# Mutating a nanobody against a bacterial mRNA interferase

The target is a bacterial mRNA interferase.

Target sequence: MPGQHARGNIWEVNLEPVIGSEKRGLRRPCVIVQNDIGNKYSPLVIVAVITDASNAKKLFPVHVYVEKGKGGLILDSVVQCEQIRTVDKARLVKHLGRLPTGTMARVDTALKISLQL

Starting nanobody, numbered sequentially along the chain: ELQLVESGGGLVQAGGSLTVSCAASGRISDFYAMGWSRQAPGKERELVAVILRDGRTDYADTVKGRFTISRDNAKNTLYLQMNSLKPEDTAMYYCAAFEGLVEEGGYWGQGTQVTVSG

In silico complex, binder last:
């Protein structure tokens, strides 16, 4: 079983403090997108923000739709792969589940688009 | 610790209506969302209705158009109005309070039984 910090795991993350239009929240659901070598050995992880689908007026290629019930989500949600952030593991408040491998493949594609890789 | 107590369940004929209520021991307006789940014998628990802090609602496809979630923040009470009830709606109905977009770590009541006959 991969550790709780393995790629694809969903955490509530304390993103505060933030400035301007940075995504905010004391308990924002986020998915770990950092590689598992980093997840194992670094005090830091890289996360992508998750928001409910009603807050995403138009889905762009950098967004991944996730049906409610997947990873414990209570609403249809969007992984916003343009909303990535490096955070210390101390900001990880509560483990909430894990996205399916197929969903993470779509996240991979969206991250490549977001970062023009 | 938030306590949630459901009431108003009972036996109702198919096609009928019923309202279930949930009394909270604390401020329900402090939560990201409140919701109702149900579990029929031998089935997985199903989240049927959610109301967000800002008042937006969401429903499972199986109940959309028939069920209405509402709340009274002053009374710390959550409601589920169920219309056009079907035998398939027979289940234990649970009230929930969610601190975020995910149901894990939320608060749950003990449930109230709704039985739809006919």
């Amino acid at each position: 079983m991969p550790g709780q910090h393995a790629r694809g795991n969903i955490w509530e993350v304390n993103l505060e403090p933030v400035i301007g239009s940075e995504k905010r929240g004391l308990r924002r659901p986020c998915v770990i997108v950092q590689n598992d070598i980093g997840n194992k050995y670094s005090p830091l992880v890289i996360v992508a923000v998750i928001t409910d689908a009603s807050n995403a007026k138009k889905l762009f290629p950098v967004h991944v739709y996730v049906e409610k019930g997947k990873g414990g989500l209570i609403l249809d949600s969007v992984v916003q792969c343009e909303q990535i952030r490096t955070v210390d593991k101390a900001r990880l408040v509560k483990h909430l589940g894990r996205l399916p491998t197929g969903t993470m493949a779509r996240v991979d594609t969206a991250l490549k688009i977001s970062l023009q890789l | 610790e938030l306590q949630l107590v459901e009431s108003g369940g009972g036996l109702v004929q198919a096609g009928g209506s019923l309202t279930v209520s949930c009394a909270a021991s604390g401020r329900i307006s402090d939560f990201y969302a409140m919701g109702w789940s149900r579990q029929a014998p031998g089935k997985e628990r199903e989240l049927v209705a959610v109301i967000l802090r800002d008042g937006r609602t969401d429903y499972a496809d199986t109940v959309k158009g028939r069920f209405t979630i509402s709340r009274d923040n002053a009374k710390n009470t959550l409601y589920l109005q169920m219309n056009s009830l079907k035998p398939e709606d027979t289940a234990m109905y649970y009230c929930a309070a969610f601190e975020g977009l995910v149901e894990e770590g939320g608060y749950w009541g003990q449930g109230t039984q709704v039985t739809v006959s006919g």

All structures and binding outcomes here are computed predictions, and none has been tested by experiment.

## Step 1: Ala33Leu and Glu99Asp

For this binder, Ala33Leu in CDR1 with Glu99Asp in CDR3 is predicted to hinder binding. One mutation adds hydrophobic bulk and the other shortens an acid. Neither the starting design nor the variant can be placed reliably on the target, so contacts cannot explain the loss. The starting design remains the baseline.

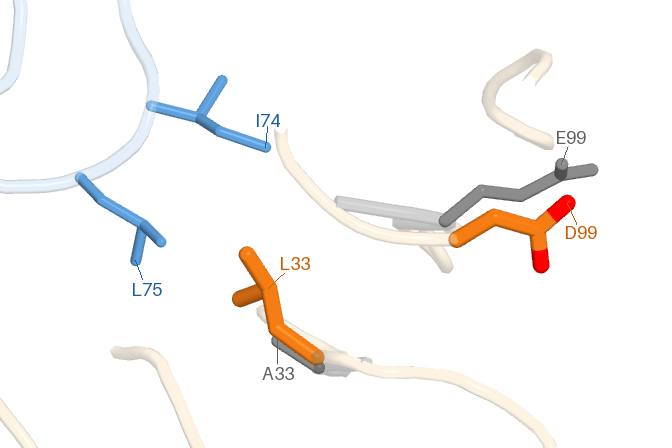
Ala33Leu and Glu99Asp with target Ile74 and Leu75, the old binder overlaid on the new pose, showing old side chains in gray, new ones in orange and target residues in blue. Dashes in these pictures mark polar contacts in a single prediction; the text follows the consensus of the predictions, so the two can differ.

## Step 2: Arg56Ser and Leu101Met

Arg56Ser in CDR2 and Leu101Met in CDR3 leave the nanobody a weaker predicted binder. The pair removes a positive charge and makes a hydrophobic side chain more flexible, but the binding geometry is too uncertain to interpret. Both are discarded.

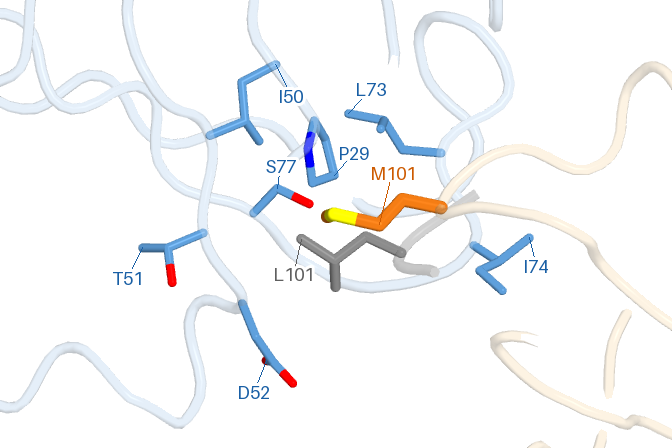
Leu101Met with target Pro29, Ile50, Thr51, Asp52, Leu73 and Ile74.

## Step 3: Asp58Arg and Gly105Asp

With Asp58Arg in CDR2 and Gly105Asp in CDR3, the modelled hold on the target is looser. One charge is reversed and another added, yet no dependable pose emerges. The baseline stands.

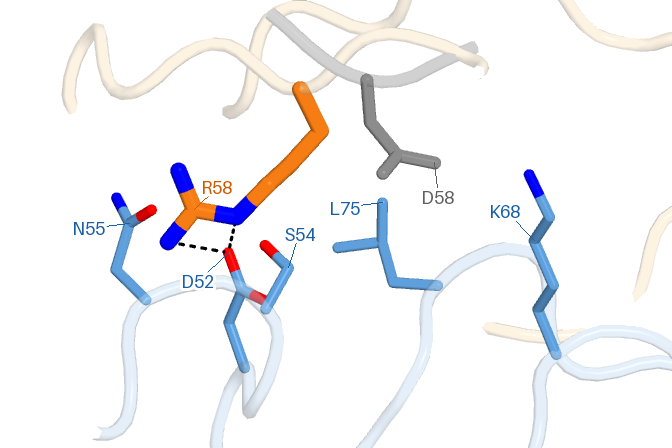
Asp58Arg with target Asp52, Ser54, Asn55, Lys68 and Leu75.

## Step 4: Leu52Gly

Leu52Gly in CDR2 is expected to hinder binding. Glycine gives up hydrophobic surface and frees the backbone. Either could be costly, though there are no trustworthy contacts to consult, and the binder keeps Leu52.

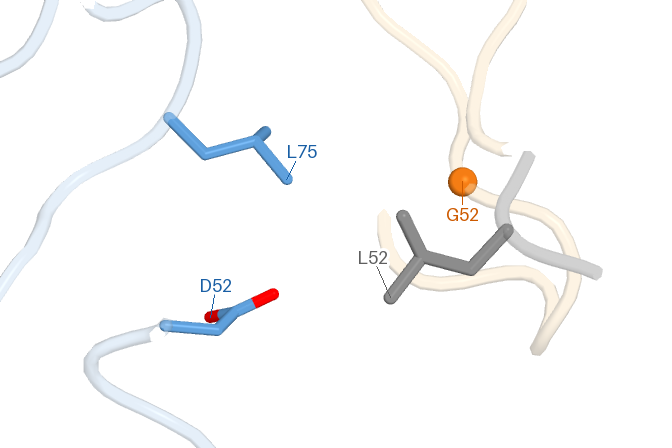
Leu52Gly with target Asp52 and Leu75.

## Step 5: Asp58Ser and Val102Phe

Asp58Ser in CDR2 and Val102Phe in CDR3 make the nanobody a far stronger predicted binder. A defined pose now appears. Binder Phe102 lies against target Ile10, Pro29, Gly71, Gly72, Leu73 and Leu96, while binder Ser58 only grazes target Lys68 and Leu75.

The patch around Phe102 is largely nonpolar, and an aromatic ring can cover more of it than valine could. This suggests that Phe102 anchors the complex, although the step does not separate the two mutations. The double mutant becomes the baseline.

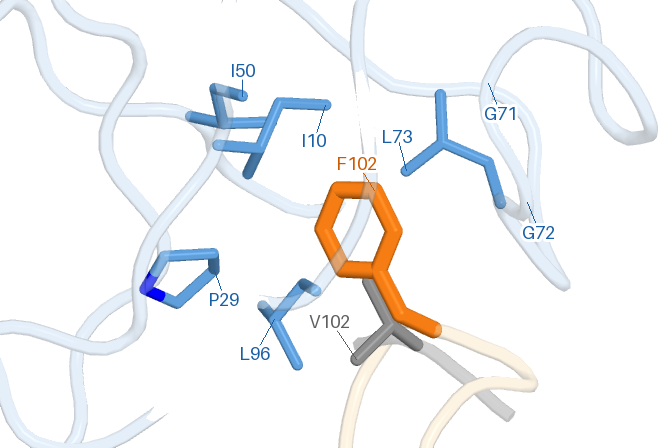
Val102Phe with target Ile10, Pro29, Ile50, Gly71, Gly72, Leu73 and Leu96.

## Step 6: Phe98Pro

After Phe98Pro in CDR3, the computed hold is much looser. In the baseline, binder Phe98 rests against target Ile74, whereas the variant has no reliable placement. Proline removes the aromatic ring and restricts the backbone, so both packing and loop shape may suffer. Phe98 stays.

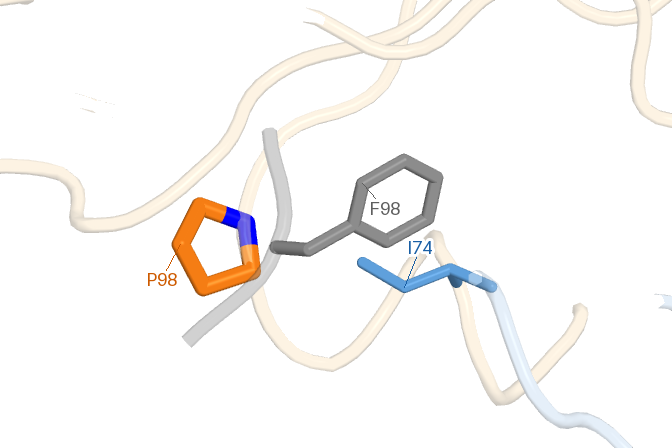
Phe98Pro with target Ile74, the variant overlaid on the earlier design's pose.

## Step 7: Tyr32Phe, Ser58Asp and Leu101Ile

Together, Tyr32Phe, Ser58Asp and Leu101Ile greatly hinder predicted binding. In the baseline, CDR1's Tyr32 contacts target Ile74, and Ser58 makes only glancing contact. Binder Leu101 fits against target Thr51, Asp52 and Leu75, and its backbone hydrogen-bonds to that of Ile74.

The variant loses the defined pose and is dropped. Isoleucine branches next to the backbone and might disturb this pairing, but no single mutation can be blamed.

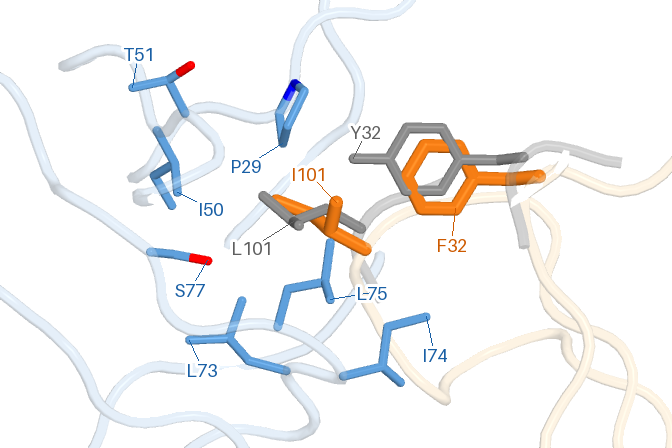
Leu101Ile and Tyr32Phe with target Pro29, Ile50, Thr51, Leu73, Ile74 and Leu75.

## Step 8: Phe102Thr and Glu103Trp

Phe102Thr and Glu103Trp leave a far weaker predicted binder, whose position on the target is uncertain. Threonine is probably too small and polar for the patch that Phe102 covers. Binder Glu103 contacts target Ile74 and forms a main-chain hydrogen bond with target Gly72, an arrangement that bulky tryptophan could upset. Neither mutation is kept.

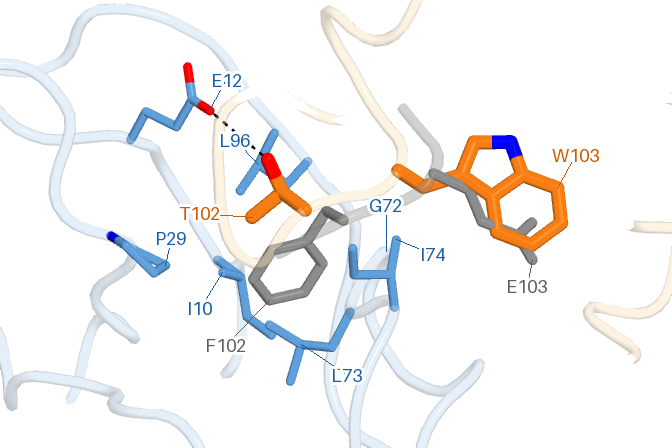
Phe102Thr and Glu103Trp with target Ile10, Pro29, Gly72, Leu73, Ile74 and Leu96.

## Step 9: Gly106Ala

With Gly106Ala in CDR3, the modelled hold is tighter. Neither residue touches the target consistently, so contacts do not explain the gain. Alanine allows fewer backbone conformations than glycine and may steady the loop. Ala106 joins the baseline.

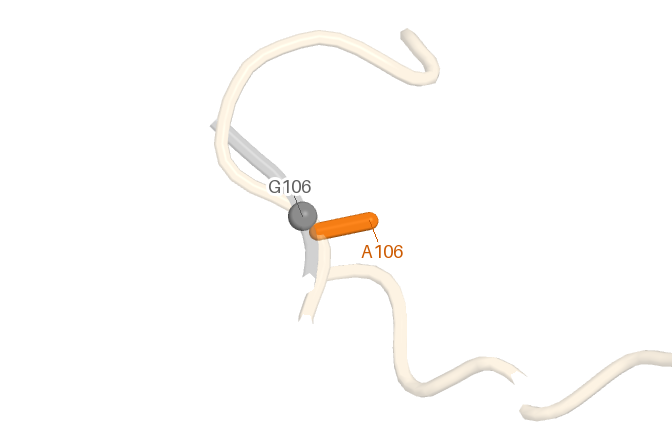
Gly106Ala, with no target residue near enough to be drawn.

## Step 10: Gly100Ser and Leu101Phe

For this binder, Gly100Ser with Leu101Phe is predicted to hinder binding severely. Binder Ser100 brushes target Ile74, as glycine does, and also Glu12. Binder Phe101 keeps the backbone bond to Ile74 but trades contact with target Asp52 for Pro29 and Ile50.

Elsewhere, binder Tyr32 loses target Ile74 and binder Phe102 loses target Gly71. The new ring may crowd its neighbour Phe102, since both reach Pro29, though serine could also alter the loop. The baseline is unchanged.

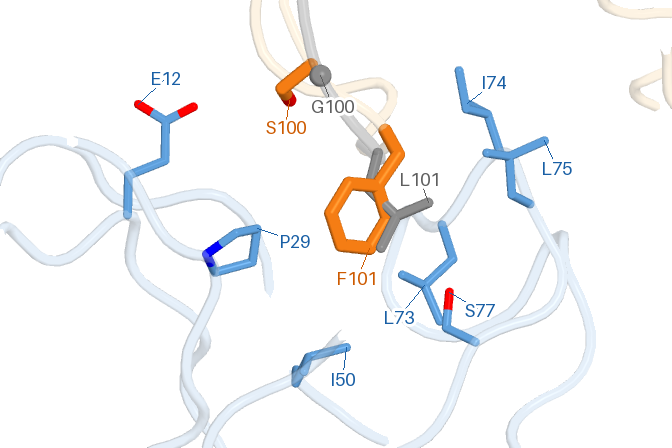
Leu101Phe and Gly100Ser with target Glu12, Pro29, Ile50, Leu73, Ile74 and Leu75.

## Step 11: Glu104Asp

Glu104Asp in CDR3 makes the nanobody a much weaker binder in the prediction, with no dependable pose. Binder Glu104 lies against target Leu96. Aspartate has the same charge but is one methylene shorter, which points to reach or backbone preference as the cause. Glu104 is retained.

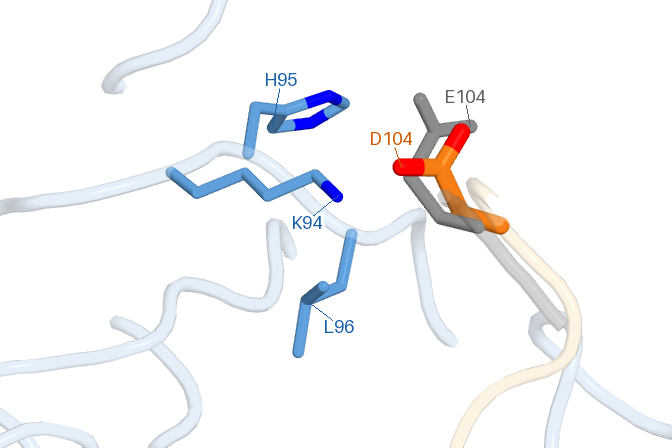
Glu104Asp with target Lys94, His95 and Leu96.

## Step 12: Gly105Tyr

After Gly105Tyr, the expected hold is far looser. Binder Gly105 just reaches target Lys94, whereas tyrosine meets target Gly97 and the pose shifts. Binder Tyr32 gains contact with target Glu12 and Leu96, and binder Arg53 forms a salt bridge with Glu12.

However, the hydrogen bonds from binder Tyr32 to target Asp52 and from binder Arg56 to target Ser54 disappear, as does binder Leu101's contact with Asp52. The new interactions apparently fail to compensate, and Gly105 stays.

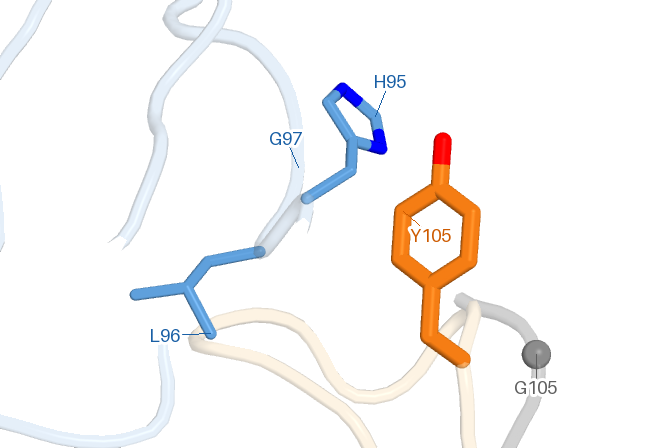
Gly105Tyr with target His95, Leu96 and Gly97, the old binder overlaid on the new pose.

## Step 13: Glu104Tyr

Glu104Tyr hinders predicted binding. The ring keeps contact with target Leu96 and adds Lys94. Meanwhile, binder Tyr32 gains contact with target Leu75 but loses its hydrogen bond to target Asp52. That bond may be worth more than the extra packing. The mutation is rejected.

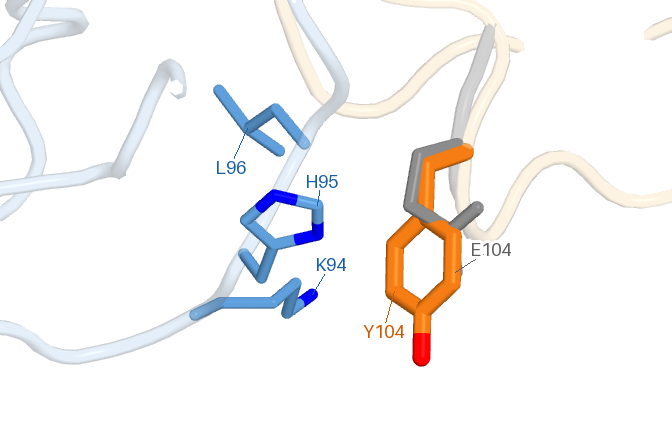
Glu104Tyr with target Lys94, His95 and Leu96.

## Step 14: Ser58Val, Phe102Lys and Glu104Phe

Ser58Val, Phe102Lys and Glu104Phe leave a far weaker predicted binder that cannot be placed with confidence. A likely cause is that charged lysine suits Phe102's nonpolar patch poorly. The mutations at binder position 58, near target Lys68, and position 104, against target Leu96, may also contribute. None is carried forward.

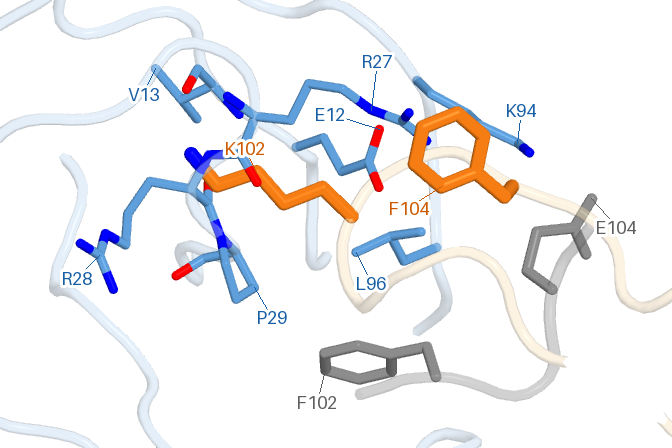
Phe102Lys and Glu104Phe with target Glu12, Arg27, Pro29, Lys94 and Leu96, the variant overlaid on the earlier design's pose.

## Step 15: Ala33Val, Arg56Leu and Leu101Tyr

With Ala33Val, Arg56Leu and Leu101Tyr, the computed hold is much looser and the pose becomes uncertain. Binder Arg56 forms a salt bridge with target Asp52 and a hydrogen bond with Ser54, neither of which a leucine side chain can supply. The other mutations add bulk at binder Ala33, which skims target Ile74, and at the already well-packed Leu101. Any of these could be responsible, and the baseline stands.

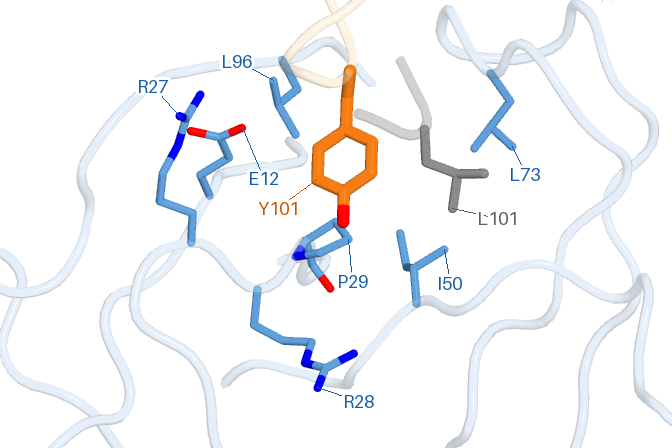
Leu101Tyr with target Glu12, Arg27, Pro29, Ile50, Leu73 and Leu96, the variant overlaid on the earlier design's pose.

## Step 16: Met34Val, Leu52Ile and Ser58Asp

Together, Met34Val, Leu52Ile and Ser58Asp are predicted to help binding. Position 34 in CDR1 has no lasting target contact before or after, and binder Ile52 rests on target Leu75 as leucine does. Binder Asp58 replaces serine's light touch with a salt bridge to target Lys68 and packing against Leu75.

The charge pair is the most visible explanation, although it is not tested alone. Ser58Asp also appears in the unsuccessful step 7, a reminder that a combination's outcome need not apply to each member. All three mutations enter the baseline.

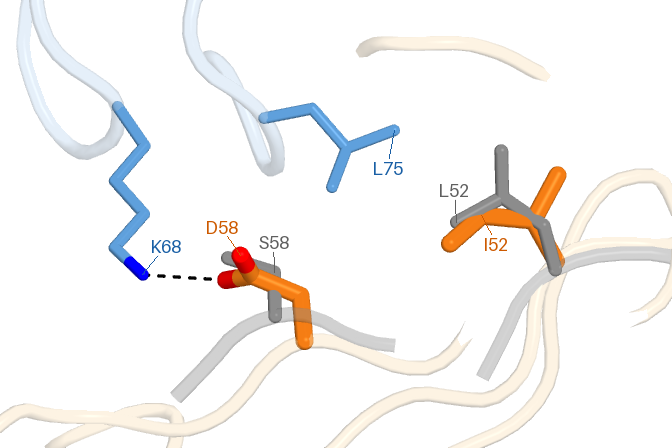
Ser58Asp and Leu52Ile with target Lys68 and Leu75.

## Step 17: Leu101Ile and Glu104His

Leu101Ile and Glu104His leave the nanobody a far weaker predicted binder. Binder Ile101 keeps the backbone bond to target Ile74 and the contact with Leu73, but exchanges Thr51, Asp52 and Leu75 for Pro29. Binder His104 stays on target Leu96 and adds a hydrogen bond to the backbone of His95.

Binder Glu103 gains packing with target Gly72, but both it and binder Tyr32 lose Ile74. The losses around Ile74 and Leu75 plausibly outweigh the gains, and the pair is discarded.

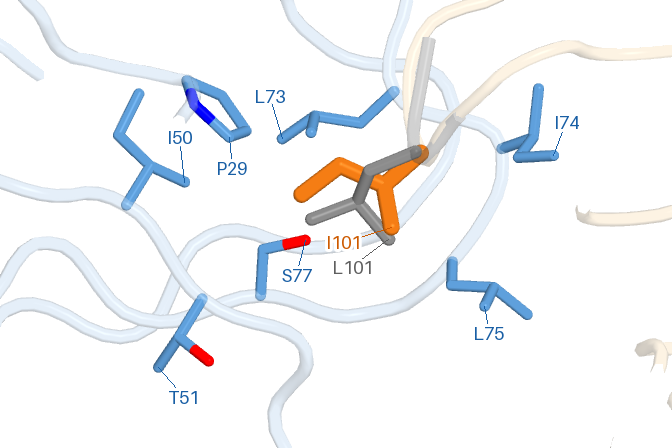
Leu101Ile with target Pro29, Ile50, Thr51, Leu73, Ile74 and Leu75.

## Step 18: Asp58Trp

After Asp58Trp, the modelled hold is far looser, and no reliable pose remains. Tryptophan cannot form the salt bridge to target Lys68. Since uncharged serine supports a defined pose here, the ring's bulk beside target Leu75 probably matters too. Asp58 stays.

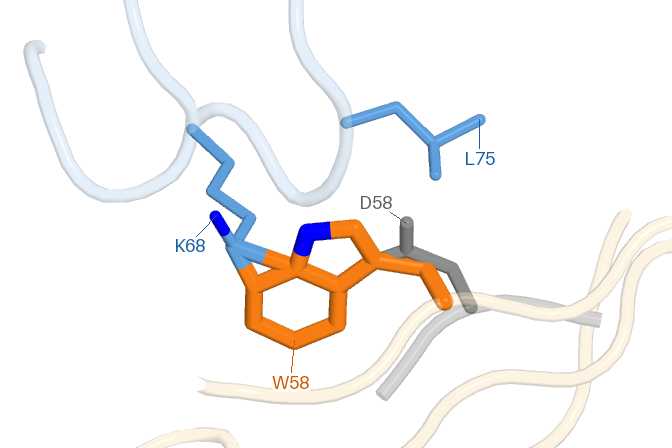
Asp58Trp with target Lys68 and Leu75.

## The resulting design

The best design is the baseline from step 16. It differs from the start by Met34Val, Leu52Ile, Val102Phe and Gly106Ala, with position 58 back at its original aspartate. Its predicted binding is far better than that of the starting design, and its interface is modelled with moderate confidence.

Final sequence: ELQLVESGGGLVQAGGSLTVSCAASGRISDFYAVGWSRQAPGKERELVAVIIRDGRTDYADTVKGRFTISRDNAKNTLYLQMNSLKPEDTAMYYCAAFEGLFEEGAYWGQGTQVTVSG

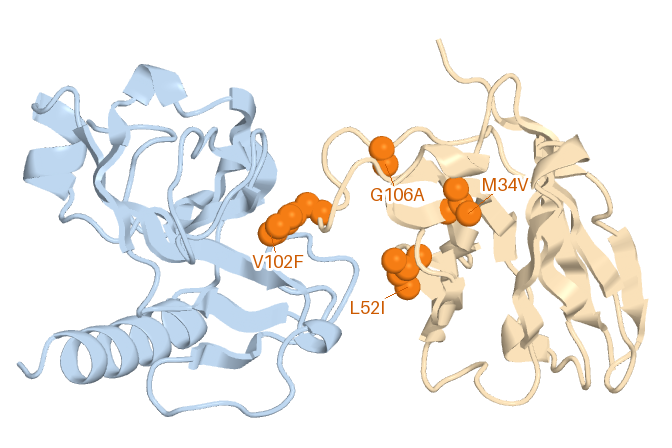
The whole final complex, with the target in pale blue, the binder in pale orange and the side chains that differ from the start as orange spheres.

## What this target wants from a binder

The predictions favor a CDR3 that combines hydrophobic packing with backbone pairing. Binder Phe102 covers the nonpolar patch around target Ile10, Pro29, Leu73 and Leu96, while the flanking Leu101 and Glu103 hydrogen-bond to the backbone of target Ile74 and Gly72, respectively. Aromatic and aliphatic side chains extend the packing, with binder Tyr32, Phe98 and framework Leu47 on target Ile74, and binder Ile52 on target Leu75.

Around this core, they favor complementary polar groups. Binder Arg56 pairs with target Asp52 and Ser54, binder Tyr32 with target Asp52, binder Asp58 with target Lys68, and binder Glu99 with target Arg27. Glutamate fares best of the residues tried at binder position 104, and alanine is preferred to glycine at 106.

The single mutations to avoid are proline at binder position 98, aspartate or tyrosine at 104, and large rings at 58 or 105. Replacing Leu101 or Phe102 also fares poorly, although that evidence comes only from combined mutations. In these predictions, new contacts tend not to pay when they displace existing ones at target Asp52 and Ile74.